Editing a minibinder against 5-carboxymethyl-2-hydroxymuconate isomerase

The surface our binder covers on 5-carboxymethyl-2-hydroxymuconate isomerase is made of two helices and an adjoining loop. It mixes nonpolar side chains with polar and charged ones, and against it sits a helical minibinder of 63 residues. All the structures and binding effects described here come from computational prediction, and none has been measured.

Here is the target sequence: MPHLHLEYTANLTNLAVEKTLLRLNNVLMASGQFGSEFDIKSRAVKVETFLVGTSLSPRGFMAVRLSLLSGRSPQVKKQLSESLLAALQDLGDWPADIQVQLSVQVIDMDRESYSKVAIG

And here is the starting binder: MSEEELRKEYEKLKREFKEFVEKHGLEDEVPESAFDILDKLPTYEERIKALFRIFESYLKEYQ

Co-folded model of the target and the binder:
Amino acid sequence: MPHLHLEYTANLTNLAVEKTLLRLNNVLMASGQFGSEFDIKSRAVKVETFLVGTSLSPRGFMAVRLSLLSGRSPQVKKQLSESLLAALQDLGDWPADIQVQLSVQVIDMDRESYSKVAIG
Amino acid sequence: MSEEELRKEYEKLKREFKEFVEKHGLEDEVPESAFDILDKLPTYEERIKALFRIFESYLKEYQ
Repeated sequence: MPHLHLEYTANLTNLAVEKTLLRLNNVLMASGQFGSEFDIKSRAVKVETFLVGTSLSPRGFMAVRLSLLSGRSPQVKKQLSESLLAALQDLGDWPADIQVQLSVQVIDMDRESYSKVAIG
Repeated sequence: MSEEELRKEYEKLKREFKEFVEKHGLEDEVPESAFDILDKLPTYEERIKALFRIFESYLKEYQ
């Protein structure tokens, strides 16, 4: 049951946020790791107050966390993170005057304590 | 279907969906790397299934 969290710094004003979330969900579907697209829940948070390092240079970041039920191998989790990172790199709308750092982390969720239900 | 028939079907569908992406300007939503990921799935059946799971809603929308 994947949950995807995207945090992006407010100075990335060109980001088409909803399209970016769909892009990442489609990469997850292409991985073959998830049986139903309906199960992928993605959200984005704009980070208004942020600092990258100690430099006065304009900097920003996009950080993705993918939380998924435990049990996948380290190799599969690494492949997922690399695939999501590549999808971010290929967005191609980077501000010319901002150094942007991209990261993806995969986090296991405890299977035995995870509960869900669909309404409707 | 035989393995060879599935391979031919996958390669045909992949070409058609790449053309669909280009025709409808969906490169932002379905990146080229998604197709590279599909090529790494263990079986052609899984590759074909994943293709349709990605494109099912788009095909409905653009019909």

At the outset, a binder loop lies along the first of those target helices. The backbones of binder D28 and E29 hydrogen-bond to target R23 and N26, respectively, and binder P31 rests against target R23. From the binder's second helix, I37 and L38 meet target A30. From its third, R53 reaches target M29 and G35, I54 covers target M29 and A30, and Y58 hydrogen-bonds to target N26. Each trial is compared with the best design so far, which we will call the parent sequence.

We begin with R53→N, which is predicted to bind far worse. The binder's arginine lies against target M29 and G35 and hydrogen-bonds to the backbone of that glycine. With asparagine, the model cannot place the binder reliably. Asparagine can donate hydrogen bonds too, but it is probably too short to span this distance.

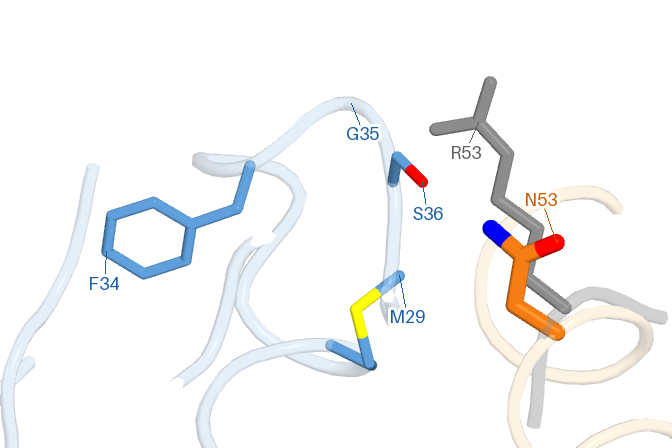
Binder edit R53→N beside target M29, F34, G35 and S36, with the old side chain gray, the new one orange and target residues blue. Each close-up shows one of several predicted models, with close polar atoms joined by dashes; some don't hold up in repeat predictions, and the text doesn't count them.

The second trial is E29→Y, and the modelled interaction gets weaker. Binder E29 touches target K19 and L22 while its backbone bonds to target N26. The variant has no dependable bound structure to inspect, but a bulky, uncharged ring may suit the space beside that lysine less well than a flexible acid.

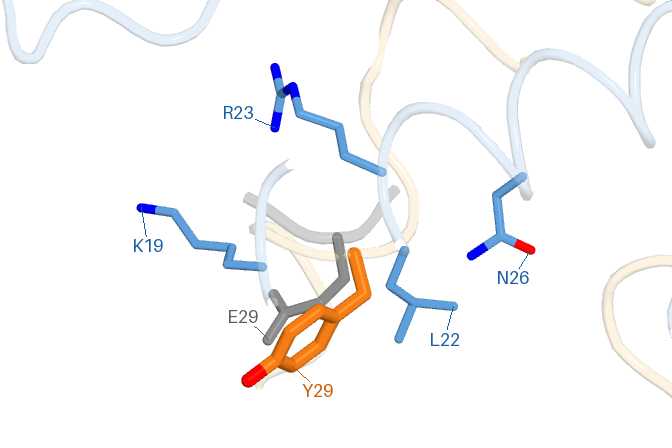
Binder edit E29→Y with target K19, L22, R23 and N26.

With A50→R, the design is much less likely to bind, by the model. Binder A50, in the third helix, only grazes target M29, and once it becomes arginine the binder's position is uncertain. A plausible reading is that there is room here for a methyl group but little for a long, charged chain.

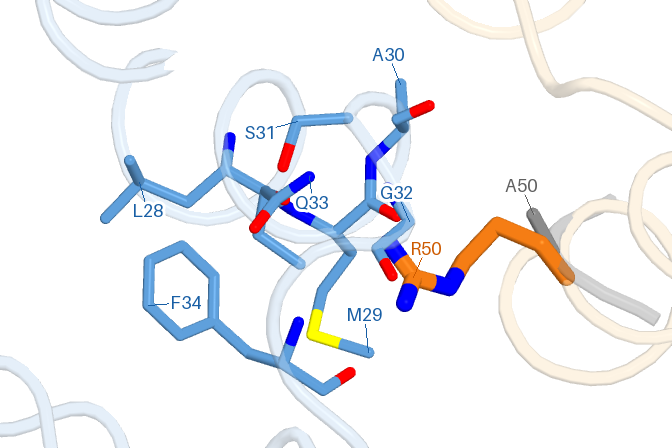
Binder edit A50→R, overlaid on the parent's pose, with target L28 through F34.

Next comes a pair, D28→K/I37→P, predicted to diminish binding greatly. In the parent sequence, the backbone of D28 bonds to target R23, and I37 contacts target A30 and S83. No reliable complex emerges for the variant. Lysine brings positive charge toward a basic part of the target, and proline can disrupt a helix, so either edit could be responsible.

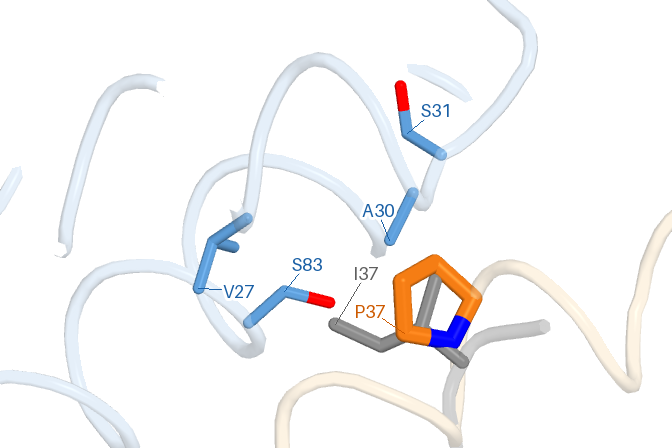
Binder edit I37→P, overlaid on the parent's pose, with target V27, A30, S31 and S83.

For L38→F, the modelled interaction gets much weaker. Binder L38 sits against target A30, whereas the phenylalanine variant cannot be placed with confidence. Both side chains are hydrophobic, which suggests a problem of shape: a broad, rigid ring may not fit where leucine does.

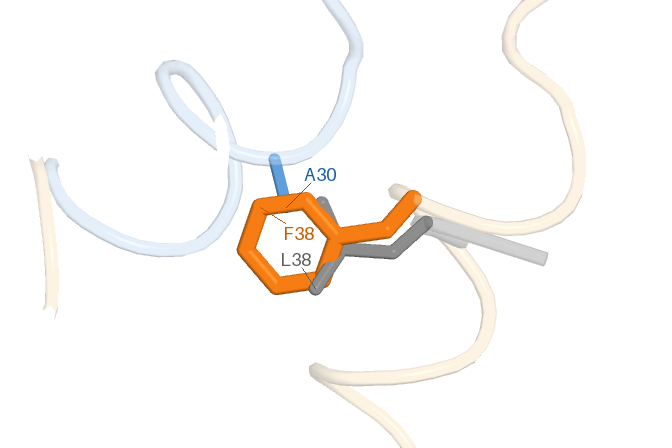
Binder edit L38→F, overlaid on the parent's pose, beside target A30.

The same exchange in the following loop, L41→F, is predicted to bind far worse. Binder L41 just brushes target A30, S31 and G32, and the variant's placement is again uncertain. Such light contacts explain little, though the larger ring could crowd the target backbone.

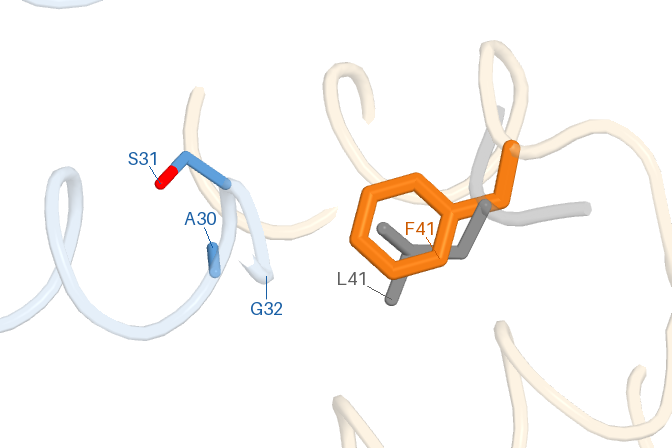
Binder edit L41→F with target A30, S31 and G32.

Now take I37→T, which is predicted to boost binding greatly. Threonine keeps isoleucine's contacts with target A30 and S83, adds target S31, and hydrogen-bonds to S83. Elsewhere, binder S33 gains contact with target A86 and a hydrogen bond to target D90, and binder L41 settles against target S31. Threonine is branched like isoleucine but is smaller and carries a hydroxyl, so it probably suits this serine-lined spot and lets its neighbors seat better. This design becomes the parent sequence.

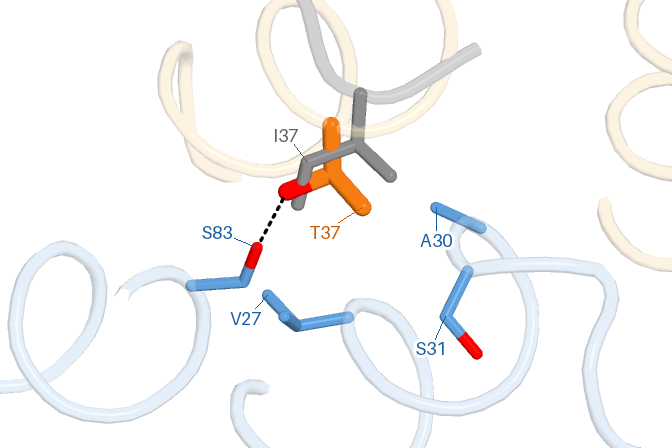
Binder edit I37→T among target V27, A30, S31 and S83.

On that background, P31→Q makes the design much less likely to bind, by the model. The binder's proline rests on target R23, and the glutamine variant yields no trustworthy arrangement. Proline restricts the backbone, so it may be holding the loop in a useful shape as well as supplying a compact nonpolar surface.

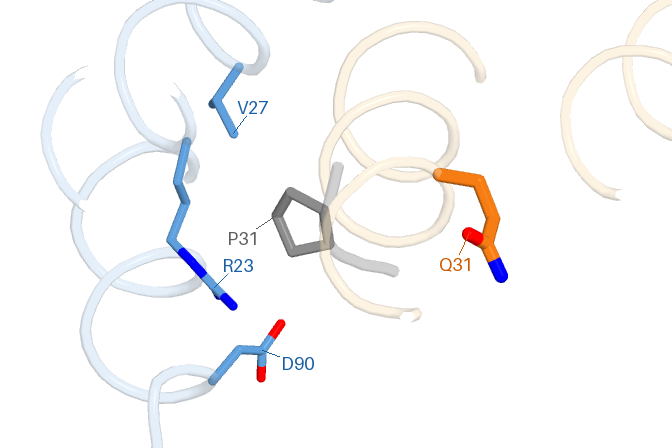
Binder edit P31→Q, overlaid on the parent's pose, with target R23, V27 and D90.

The pair E22→K/D36→R leaves predicted binding about the same. Binder position 22 has no persistent contact with the target before or after. Binder D36 has none either, but R36 forms a salt bridge with target D90. An attractive new contact therefore need not improve the design as a whole, and neither edit is kept from this trial.

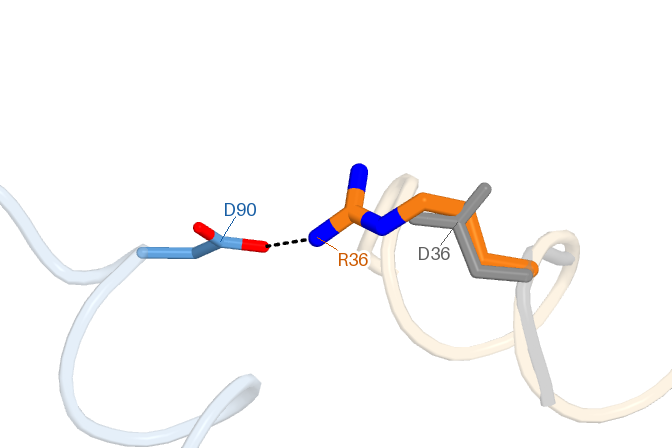
Binder edit D36→R beside target D90.

With S33→H/L41→P, the modelled interaction gets far weaker. In the parent sequence, S33 touches target A86 and hydrogen-bonds to target D90 through both backbone and side chain, while L41 meets target S31 and G32. The variant has no well-defined placement. Histidine may be too large for the serine's space, or proline may distort the loop; we cannot separate the two.

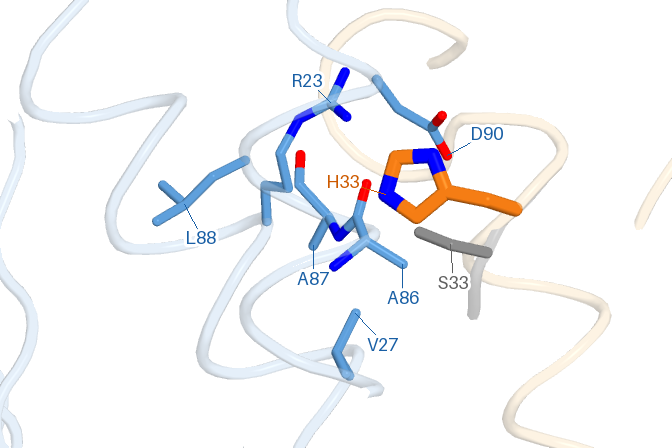
Binder edit S33→H, overlaid on the parent's pose, with target R23, V27, A86, A87, L88 and D90.

The next trial, L26→V/D36→R, is predicted to bind better. Binder R36 again makes the salt bridge to target D90 that aspartate could not. Binder position 26 has no lasting target contact as leucine or valine, yet nearby D28 and E29 both gain salt bridges to target K19. Valine may adjust the loop, but it is never tried alone, so the credit belongs to the pair. Both edits join T37 in the parent sequence.

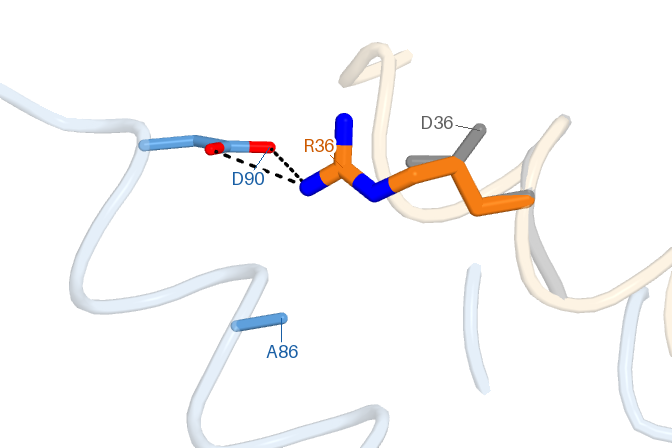
Binder edit D36→R with target A86 and D90.

F35→Y makes the design more likely to bind, by the model, and is carried forward. Neither ring makes steady contact with the target. Binder S33 gains contact with target A87 but loses a hydrogen bond to target D90, and binder E29 loses its packing and salt bridge with target K19. These contacts do not readily explain the gain, which may be indirect.

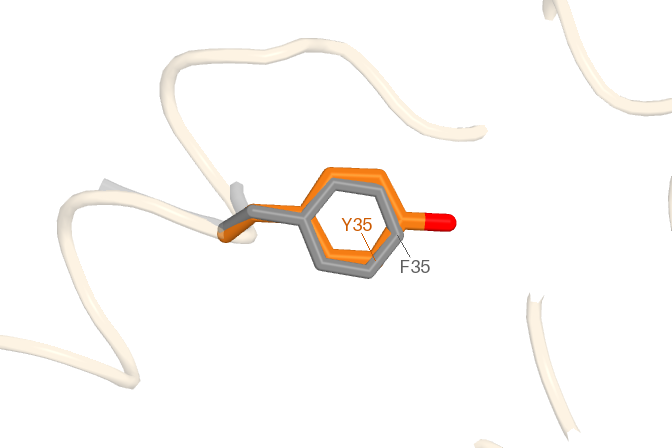
Binder edit F35→Y, with no target residue close enough to be drawn.

Then we have D28→F/S33→E, predicted to diminish binding sharply. Binder position 28 gives up its salt bridge to target K19 and its backbone bond to target R23, bonding to target N26 instead. Binder E33 touches target V27, S83, A86 and A87, but puts a negative charge near target D90. Binder E29 picks up contact with target K19 and a salt bridge to target R23. The lost bridge, the charge repulsion or both probably outweigh these additions.

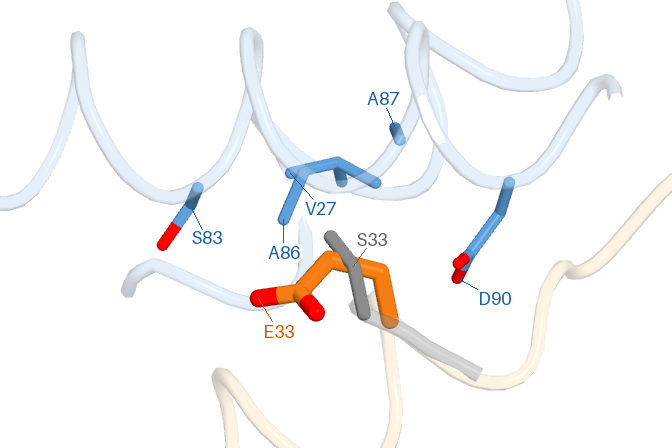
Binder edit S33→E among target V27, S83, A86, A87 and D90.

After E29→D, the modelled interaction is essentially unchanged. The shorter acid retains contact with target L22 and the backbone bond to target N26. It gains a salt bridge to target K19 just as binder D28 loses its own, which looks like an even exchange. The parent sequence keeps E29.

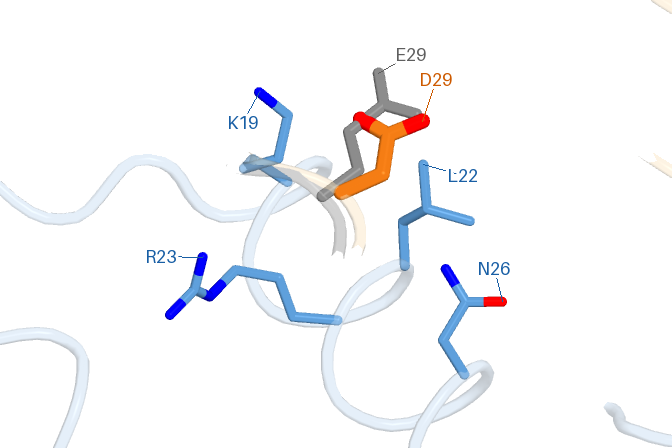
Binder edit E29→D with target K19, L22, R23 and N26.

The double edit P31→Y/R36→Y is predicted to bind far worse. In the parent sequence, P31 now nestles against target R23, V27 and A87, while tyrosine there finds no stable contact. Binder Y36 touches target R23 and D90, with a hydrogen bond to D90 replacing the salt bridge. The binder also adopts a different pose, suggesting that the old one cannot accommodate one or both rings.

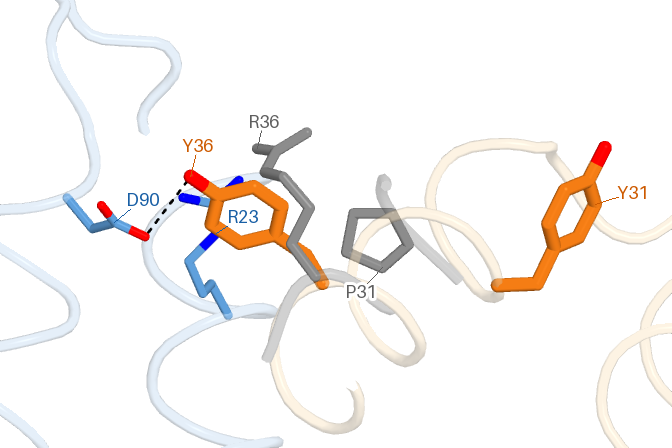
Binder edits P31→Y/R36→Y with target R23 and D90, the parent overlaid on the variant's pose.

R53→K is about as likely to bind as the parent sequence, by the model. Lysine reproduces arginine's contacts with target M29 and G35, including the hydrogen bond to the glycine backbone. Taken with the asparagine trial, this suggests that a long, positively charged donor is what suits the position. Binder R53 stays.

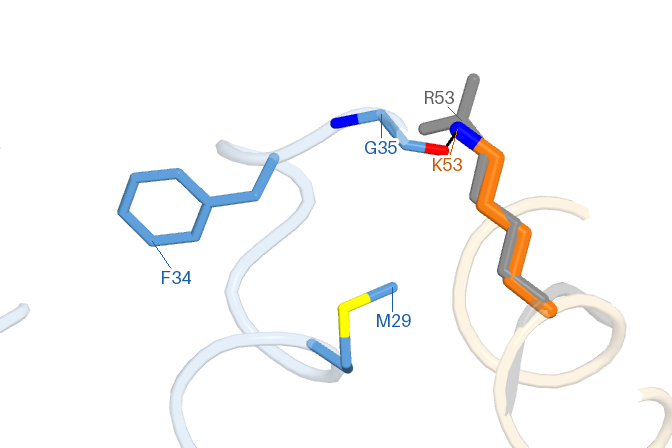
Binder edit R53→K beside target M29, F34 and G35.

With P31→Y/L41→M, the modelled interaction gets much weaker. Binder P31 contacts target R23, V27 and A87, whereas binder L41 only skims target A30 and S31. The variant cannot be positioned reliably. Losing the proline is the natural suspect, given the glutamine result, although methionine may contribute.

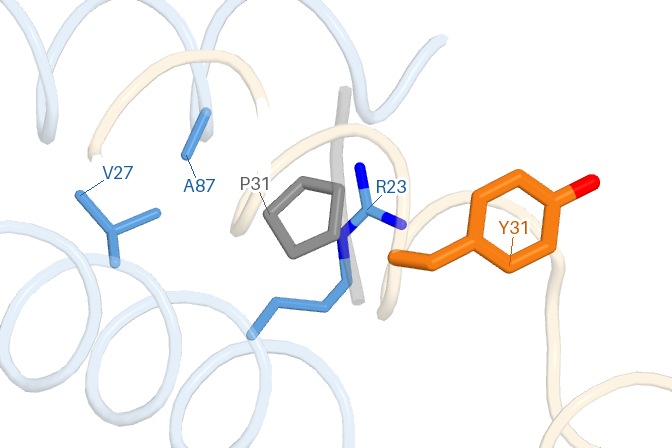
Binder edit P31→Y, overlaid on the parent's pose, with target R23, V27 and A87.

P31→E/R36→K is predicted to diminish binding greatly. Binder E31 holds none of proline's contacts, and binder K36 touches target D90 without the salt bridge. The binder shifts, so that its E27 and V30 meet target K19, E27 through a salt bridge, while its D28 loses hold of target K19 and R23. This again fits a role for proline in organizing the loop, though the two edits are not separated.

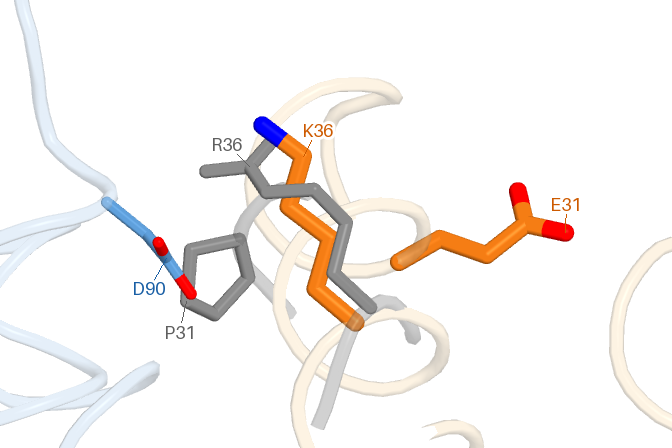
Binder edits P31→E/R36→K with target D90, the parent overlaid on the variant's pose.

The best design overall carries L26→V/F35→Y/D36→R/I37→T and is predicted to bind far better than the starting binder, with a confidently modelled interface. Here is its sequence: MSEEELRKEYEKLKREFKEFVEKHGVEDEVPESAYRTLDKLPTYEERIKALFRIFESYLKEYQ

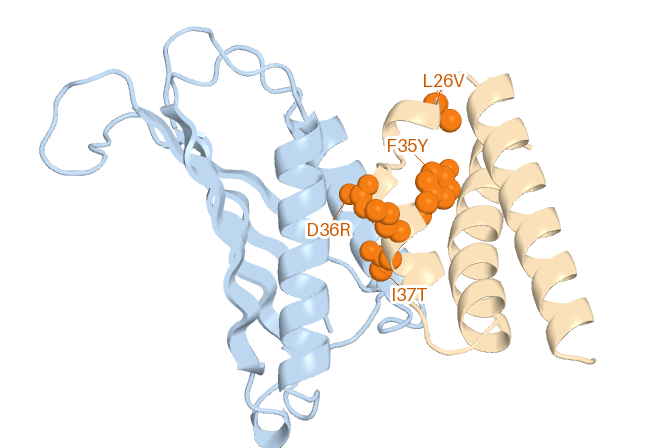
The whole final complex, with the target pale blue, the binder pale orange and the side chains that differ from the start as orange spheres.

So what does this target want from a binder? Most clearly, the predictions favor a small, hydroxyl-bearing threonine at binder position 37, against target A30 and S31 and bonded to target S83. In the binder loop, they favor proline at 31 and acidic residues at 28 and 29, near target K19, with backbone bonds to target R23 and N26. At binder position 53, either arginine or lysine reaches the backbone of target G35.

Around these, the favored design has small S33 and A34 facing the target's A86, A87 and V27, and aliphatic L38 and I54 over the target's M29 and A30 patch. Binder Y58 bonds to target N26, though, like binder A34 and I54, it is never varied. Binder R36, paired with target D90, is favored in company with binder V26, and binder Y35 is favored without a direct contact.

The predictions argue against phenylalanine at binder positions 38 and 41, tyrosine at 29, arginine at 50 and a short amide at 53, and against every tested replacement of P31. Paired edits also give reason for caution about larger residues at binder position 33, proline at 37 or 41, and removing the acid at 28. On this surface, the model generally prefers compact side chains and well-placed polar groups to added bulk.